# Varying a helical minibinder against a bacterial toxin

The target is a bacterial toxin: MQSMWSSVPSNTYTLAPLAEIDLEEIWFYTFQTWSFAQADNYFRDLLATFEALGAGDRTGRDVDVRPGYLKCPVGSHMVYFRERKDCIEIIRVLHQWQDISQNL

The starting design is a 73-residue minibinder: NSAEEERLKLIAETKADIKPVIKEMIKTKAQIGEVKAIGAGDAPEQVKRLSSELRPLRHIAFRLILRLEKLAQ

Predicted starting complex, target first:
């Protein structure tokens, strides 16, 4: 519990409403399938990626079917996001099999 | 400053709220595992009941986790 809450990040990203739902589903699936510790670790990996993308420490690749959208892989998922003036907006976090034309 | 002090206070309160919910989720998941391992005739019904108890805790826990992350931003 205590390790989940030790980070003090800057405000480099925002989450779209559907991205929040995606994260809840991923977190709960990971919790049910493996453990709380593994769900916590994977969730922290996702958040660290959002921070890195927002800070410019990582870059995404263009999403061919959705001009203006970028993507970045994390584990079994793909983070879809847009750049905004002061930060990035996380639009979706989808499993790499999911049809992006239906979900993005 | 007082805005920072209030933010730290809310973080601590949110952490305190999260702990019992996560503890209960871990307990319920362990109970589901035991029911499955024993395999008694009513195991499917017990799993269904325990899983239904876990569902609202999932939502509460994740809303608090997200609140904490937004406060840390």
């Amino acid at each position: 519990m205590q390790s989940m809450w030790s980070s003090v990040p800057s405000n480099t990203y925002t989450l779209a409403p559907l991205a929040e739902i995606d994260l809840e589903e991923i977190w709960f699936y990971t919790f049910q399938t493996w453990s709380f510790a593994q769900a916590d670790n994977y969730f922290r990996d996702l958040l660290a990626t959002f921070e890195a993308l927002g800070a410019g420490d990582r870059t995404g690749r263009d999403v061919d079917v959705r001009p203006g959208y970028l993507k970045c892989p994390v584990g079994s998922h793909m983070v879809y996001f847009r750049e905004r003036k002061d930060c990035i907006e996380i639009i979706r976090v989808l499993h790499q099999w999911q049809d992006i034309s239906q979900n993005l | 400053n007082s805005a920072e002090e209030e933010r730290l206070k809310l973080i601590a309160e949110t952490k305190a709220d999260i702990k019992p919910v996560i503890k209960e989720m871990i307990k319920t998941k362990a109970q589901i595992g035991e029911v499955k391992a024993i395999g008694a005739g009513d195991a499917p019904e017990q799993v269904k009941r325990l899983s239904s108890e876990l569902r609202p805790l999932r939502h509460i826990a994740f809303r608090l986790i997200l609140r904490l992350e937004k406060l840390a931003q």

The site is mostly helical. The target presents an aromatic surface (Trp27, Phe28, Phe31, Phe36 and Phe43) beside an acidic stretch (Glu20, Glu24 and Glu25), and the binder meets it with two helices. All structures and outcomes here are computed predictions, and none comes from an experiment. Each design is made from the running best, initially the starting design, and every mutation is in the binder.

## H59N and L66V

On binder helix 2, His59 hydrogen-bonds to target Glu24 and Leu66 rests against target Glu20. What happens when they shrink to asparagine and valine?

The design underperforms heavily in silico, and the starting design stays. No reliable binding arrangement is predicted. The shorter side chains may fail to reach their partners, but neither can be blamed individually.

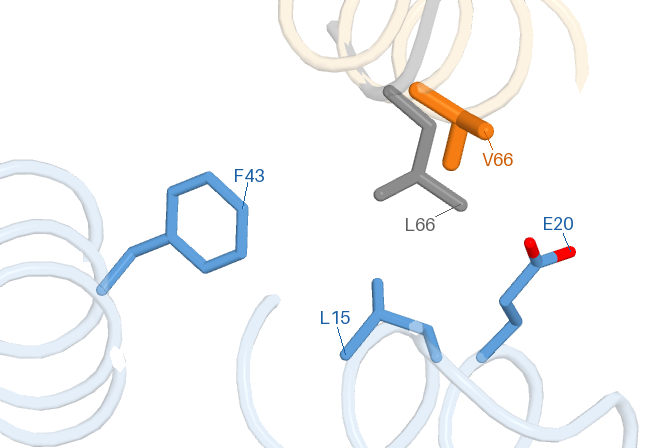
L66V laid onto the earlier design's pose near target Leu15, Glu20 and Phe43, with the old side chain gray, the new one orange and target residues blue. Only one of the repeated predictions is pictured each time, with dashes for its possible hydrogen bonds; a bond that most other predictions lack is treated as absent in the text.

## L68A

Leu68, on binder helix 2, makes no lasting contact with the target. Does trimming it to alanine matter?

This design outperforms the running best by a wide margin in silico, and L68A is carried forward. Ala68 has no lasting contact either, so the contacts do not explain the gain.

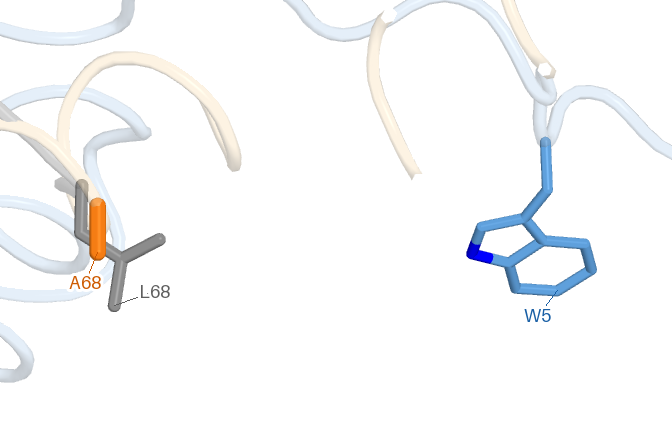
L68A with target Trp5.

## K70M and A72K

Near the end of binder helix 2, Lys70 forms a salt bridge with target Glu20, while Ala72 has no regular partner. How do methionine at 70 and lysine at 72 fare?

Together they outperform the running best in silico, and both are kept. Met70 lies against target Tyr13 and Leu47, and Lys72 sits near the like-charged target Arg44. New hydrophobic packing might outweigh that repulsion, but this design cannot separate the two mutations.

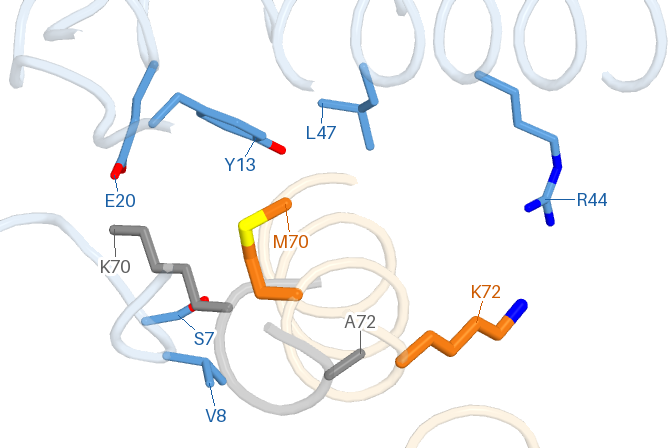
K70M and A72K with target Tyr13, Glu20, Arg44 and Leu47.

## R58G

Arg58, on binder helix 2, pairs its charge with target Glu24 and leans on target Phe28. What follows from removing its side chain?

The glycine variant outperforms in silico and becomes the running best. Gly58 only grazes target Trp27 and Phe28, but binder Leu54 now meets target Phe31, and binder Arg55 reaches Phe28 and forms a salt bridge with target Glu25. Losing the bulky arginine may let the helix settle against the aromatic surface, despite glycine's usual cost in helices.

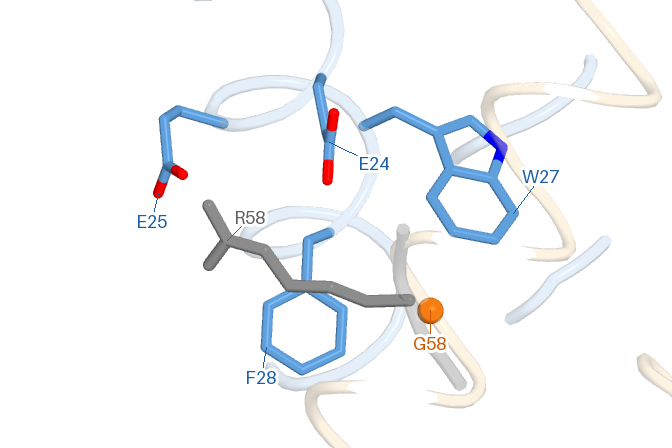
R58G with target Glu24, Glu25, Trp27 and Phe28.

## R55E

Binder Arg55, on helix 2, now bridges to target Glu25 and touches target Phe28. What does reversing its charge do?

The computed result is about level, and the running best stays. Glu55 loses the salt bridge but still touches Phe28, suggesting that this charge pair adds little.

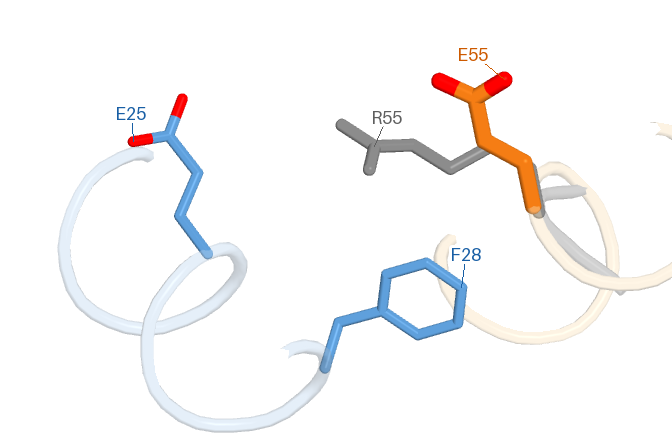
R55E with target Glu25 and Phe28.

## K15E

Lys15, on binder helix 1, has no consistent target partner. Does a switch to glutamate register?

Little changes in silico, and the mutation is left behind. Glu15 also lacks a partner, probably lying too far from the target for its charge to matter.

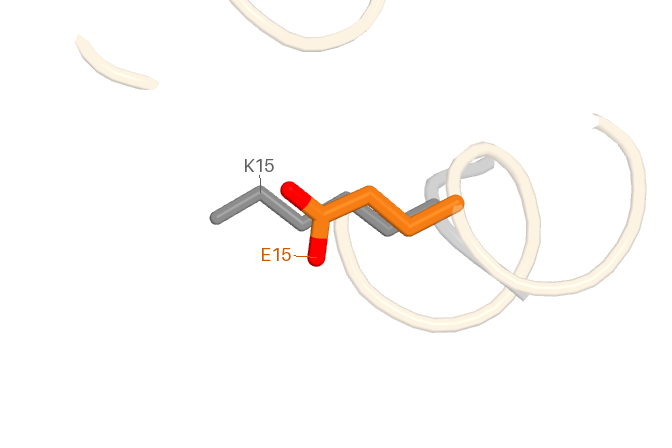
K15E, with no target residue close enough to draw.

## F62D

Phe62, on binder helix 2, nestles among target Leu23, Glu24, Trp27 and Phe43. How does aspartate do in its place?

It underperforms severely in silico and is dropped. The prediction settles on no dependable complex. Aspartate likely leaves a hydrophobic space unfilled while bringing a negative charge beside target Glu24.

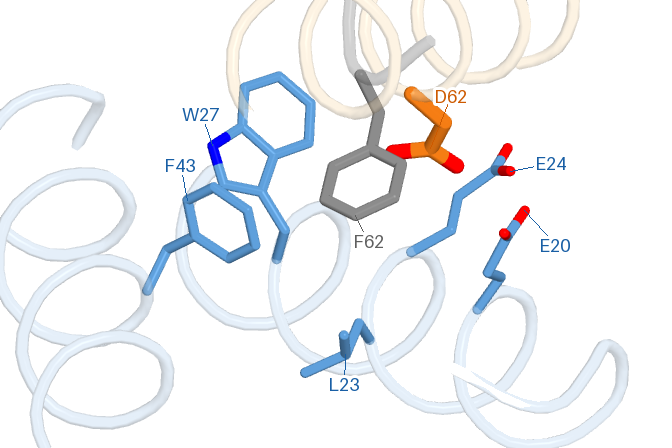
F62D laid onto the earlier design's pose, with target Glu20, Leu23, Glu24, Trp27 and Phe43.

## K9R

Lys9, early in binder helix 1, does not steadily engage the target. What if it becomes arginine?

The design roughly ties in silico, leaving the running best in place. Arg9 keeps the positive charge and gains no contact, which plausibly explains the tie.

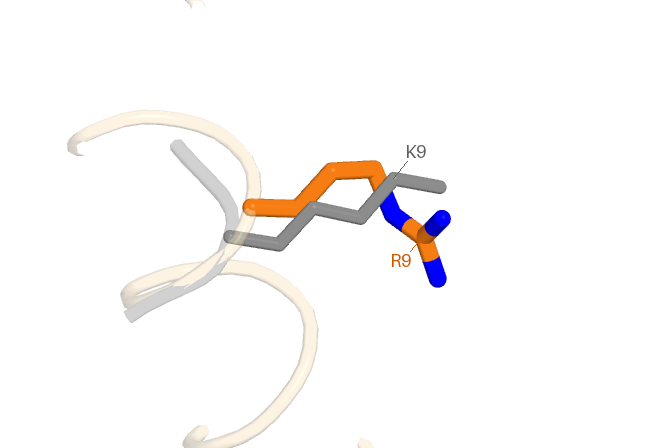
K9R, with no target residue near enough to show.

## G41E and H59R

Binder Gly41 lies in a loop with no lasting target contact, while binder His59 touches and hydrogen-bonds to target Glu24. What do glutamate and arginine bring?

They bring no clear change in silico, and neither is kept. Glu41 finds no partner. Arg59 forms a salt bridge with Glu24, but binder Arg63 loses its bridge to target Glu20, so the net gain may be negligible.

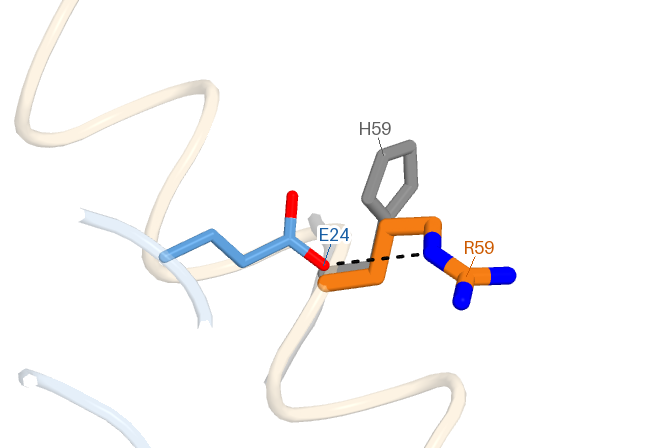
H59R with target Glu24.

## F62V and L66R

On binder helix 2, Phe62 contacts target Leu23, Glu24, Trp27 and Phe43, and Leu66 contacts target Leu15 and Glu20. How do valine at 62 and arginine at 66 compare?

In silico, the pair greatly underperforms the running best and is discarded. Val62 no longer reaches Leu23. Arg66 bridges to Glu20 and touches Phe43 but leaves Leu15. Binder Arg63 also loses its Glu20 bridge, and binder Met70 and Gln73 stop packing against target Tyr13. Poorer hydrophobic packing is a likely cause, though either mutation could be responsible.

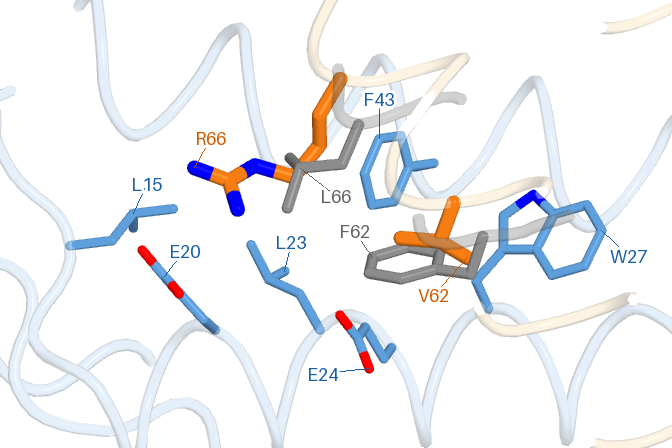
F62V and L66R with target Leu15, Glu20, Leu23, Glu24, Trp27 and Phe43.

## F62D and E69Q

Binder Phe62 sits against target Leu23, Glu24, Trp27 and Phe43; further along helix 2, Glu69 bridges to target Arg44 and touches target Leu47. What happens with aspartate at 62 and neutral glutamine at 69?

This design underperforms by a large margin in silico and is set aside. No trustworthy placement on the target emerges. F62D alone behaves similarly, so it probably suffices to explain the loss, and the effect of E69Q remains unknown.

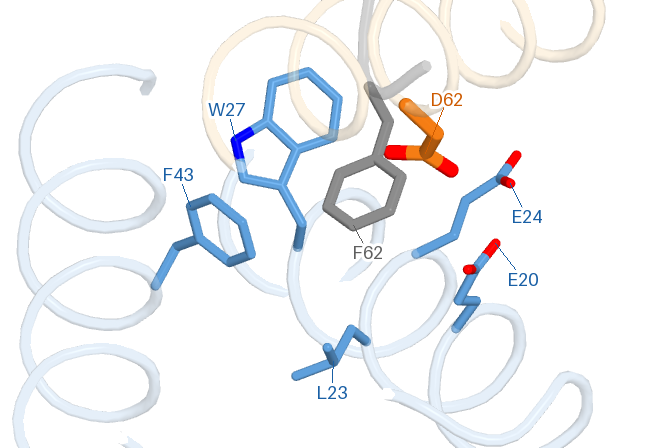
F62D from the double mutant, laid onto the earlier design's pose near target Leu23, Glu24, Trp27 and Phe43.

## H59R

Binder His59 rests on target Glu24 and hydrogen-bonds to it. What does arginine do here without the loop mutation?

It about matches the running best in silico, so histidine stays. Arg59 touches Glu24, this time without a salt bridge, and binder Arg63 again loses its bridge to target Glu20. Neither charge pair appears decisive.

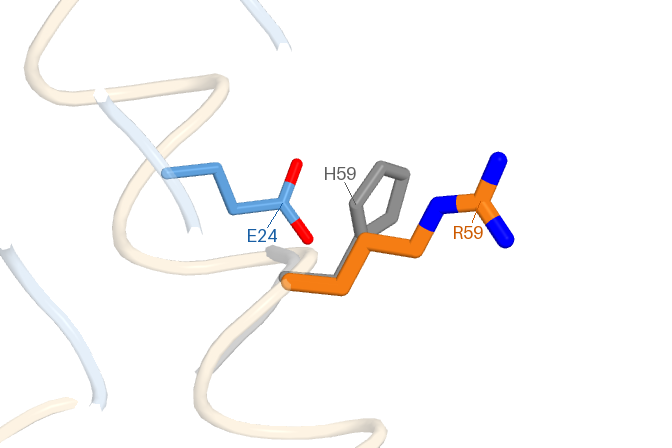
H59R alone, with target Glu24.

## I26R and K29I

On binder helix 1, Ile26 touches target Phe31. Binder Lys29 lies against target Phe31 and Gln32 and hydrogen-bonds to their backbone and that of Trp34. What if the hydrophobic and positive side chains trade places?

The computed outcome hardly moves, and the pair is not adopted. Arg26 and Ile29 retain the packing, but the hydrogen bonds disappear. Binder Ile22 gains target Phe31, binder Leu54 shifts from Phe31 to Gln32, and binder Met70 leaves target Tyr13. Packing may matter more here than the hydrogen bonds.

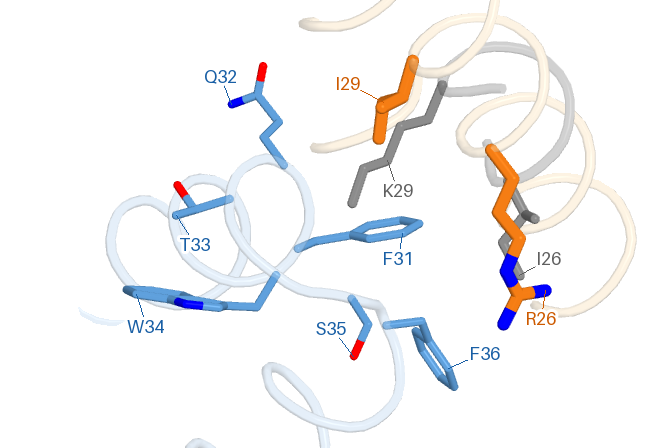
I26R and K29I with target Phe31, Gln32, Trp34 and Phe36.

## I22L

Ile22, on binder helix 1, lies against target Trp27 and Phe36. Does its isomer leucine behave differently?

The two are about even in silico, and isoleucine remains. Leu22 keeps Phe36 but loses Trp27, perhaps at little cost because other binder residues cover that ring.

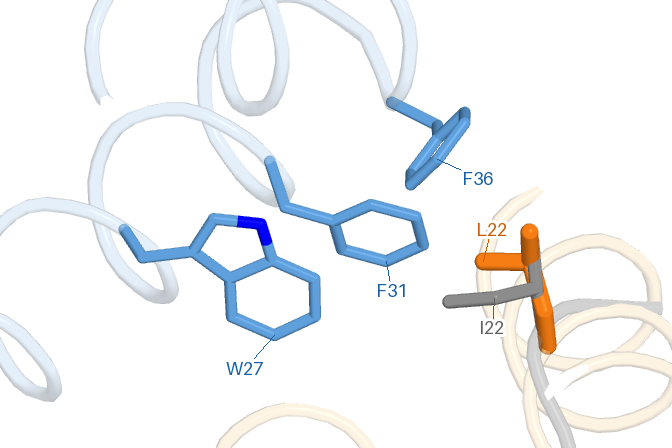
I22L with target Trp27, Phe31 and Phe36.

## M70K

In the running best, binder Met70 touches target Tyr13. What does restoring lysine do?

There is no appreciable difference in silico, so methionine stays. Lys70 regains the salt bridge with target Glu20, suggesting that either interaction serves. This weakens the case for crediting Met70 with the earlier gain, although R58G has since changed the background.

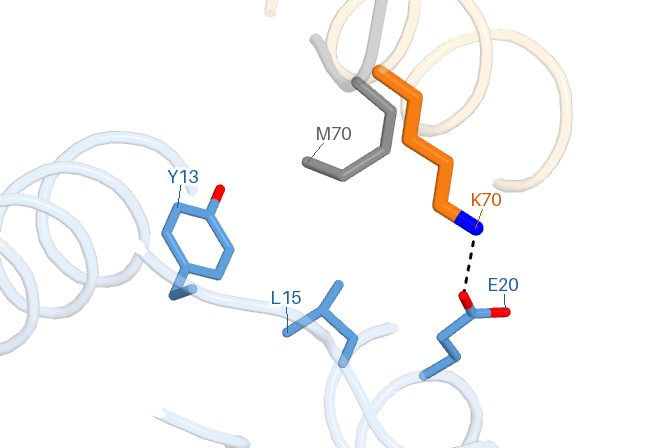
M70K with target Tyr13, Leu15 and Glu20.

## I22M

Binder Ile22 meets target Trp27 and Phe36 with a branched side chain. How does flexible methionine compare?

It performs on a par in silico and is not retained. Met22 keeps only Phe36, which binder Ile65 now also reaches, while binder Ile26 loses target Phe31. This patch seems to accommodate several hydrophobic shapes.

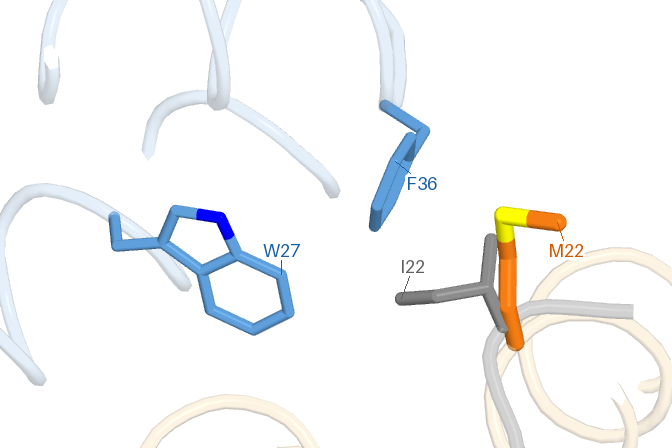
I22M with target Trp27 and Phe36.

## R58G, L68A, K70M and A72K together

The overall best carries these four mutations and far outperforms the starting design in silico, with a confidently predicted interface: NSAEEERLKLIAETKADIKPVIKEMIKTKAQIGEVKAIGAGDAPEQVKRLSSELRPLGHIAFRLILRAEMLKQ

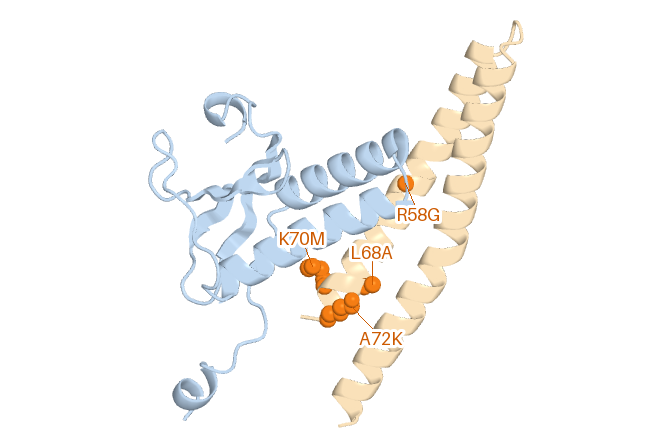
The whole final complex, with the target pale blue, the binder pale orange and side chains that differ from the start as orange spheres.

## What this target wants from a binder

The predictions favor hydrophobic coverage of the target's aromatic surface, supplied by binder Ile22, Met25, Ile26, Leu54, Ala61, Phe62 and Ile65. The clearest preference is for phenylalanine at 62, while position 22 accepts isoleucine, leucine or methionine. Leucine is the safest choice at 66, although it is only replaced alongside other mutations. Small residues are favored at 58, probably to make room, and at 68, for unexplained reasons.

The binder's polar contacts look more forgiving. Position 55 accepts arginine or glutamate, 59 histidine or arginine, and 70 lysine or methionine. The predictions argue against aspartate at 62, bulky arginine at 58, and the pairs H59N with L66V and F62V with L66R. Overall, they favor preserving hydrophobic fit over adding salt bridges.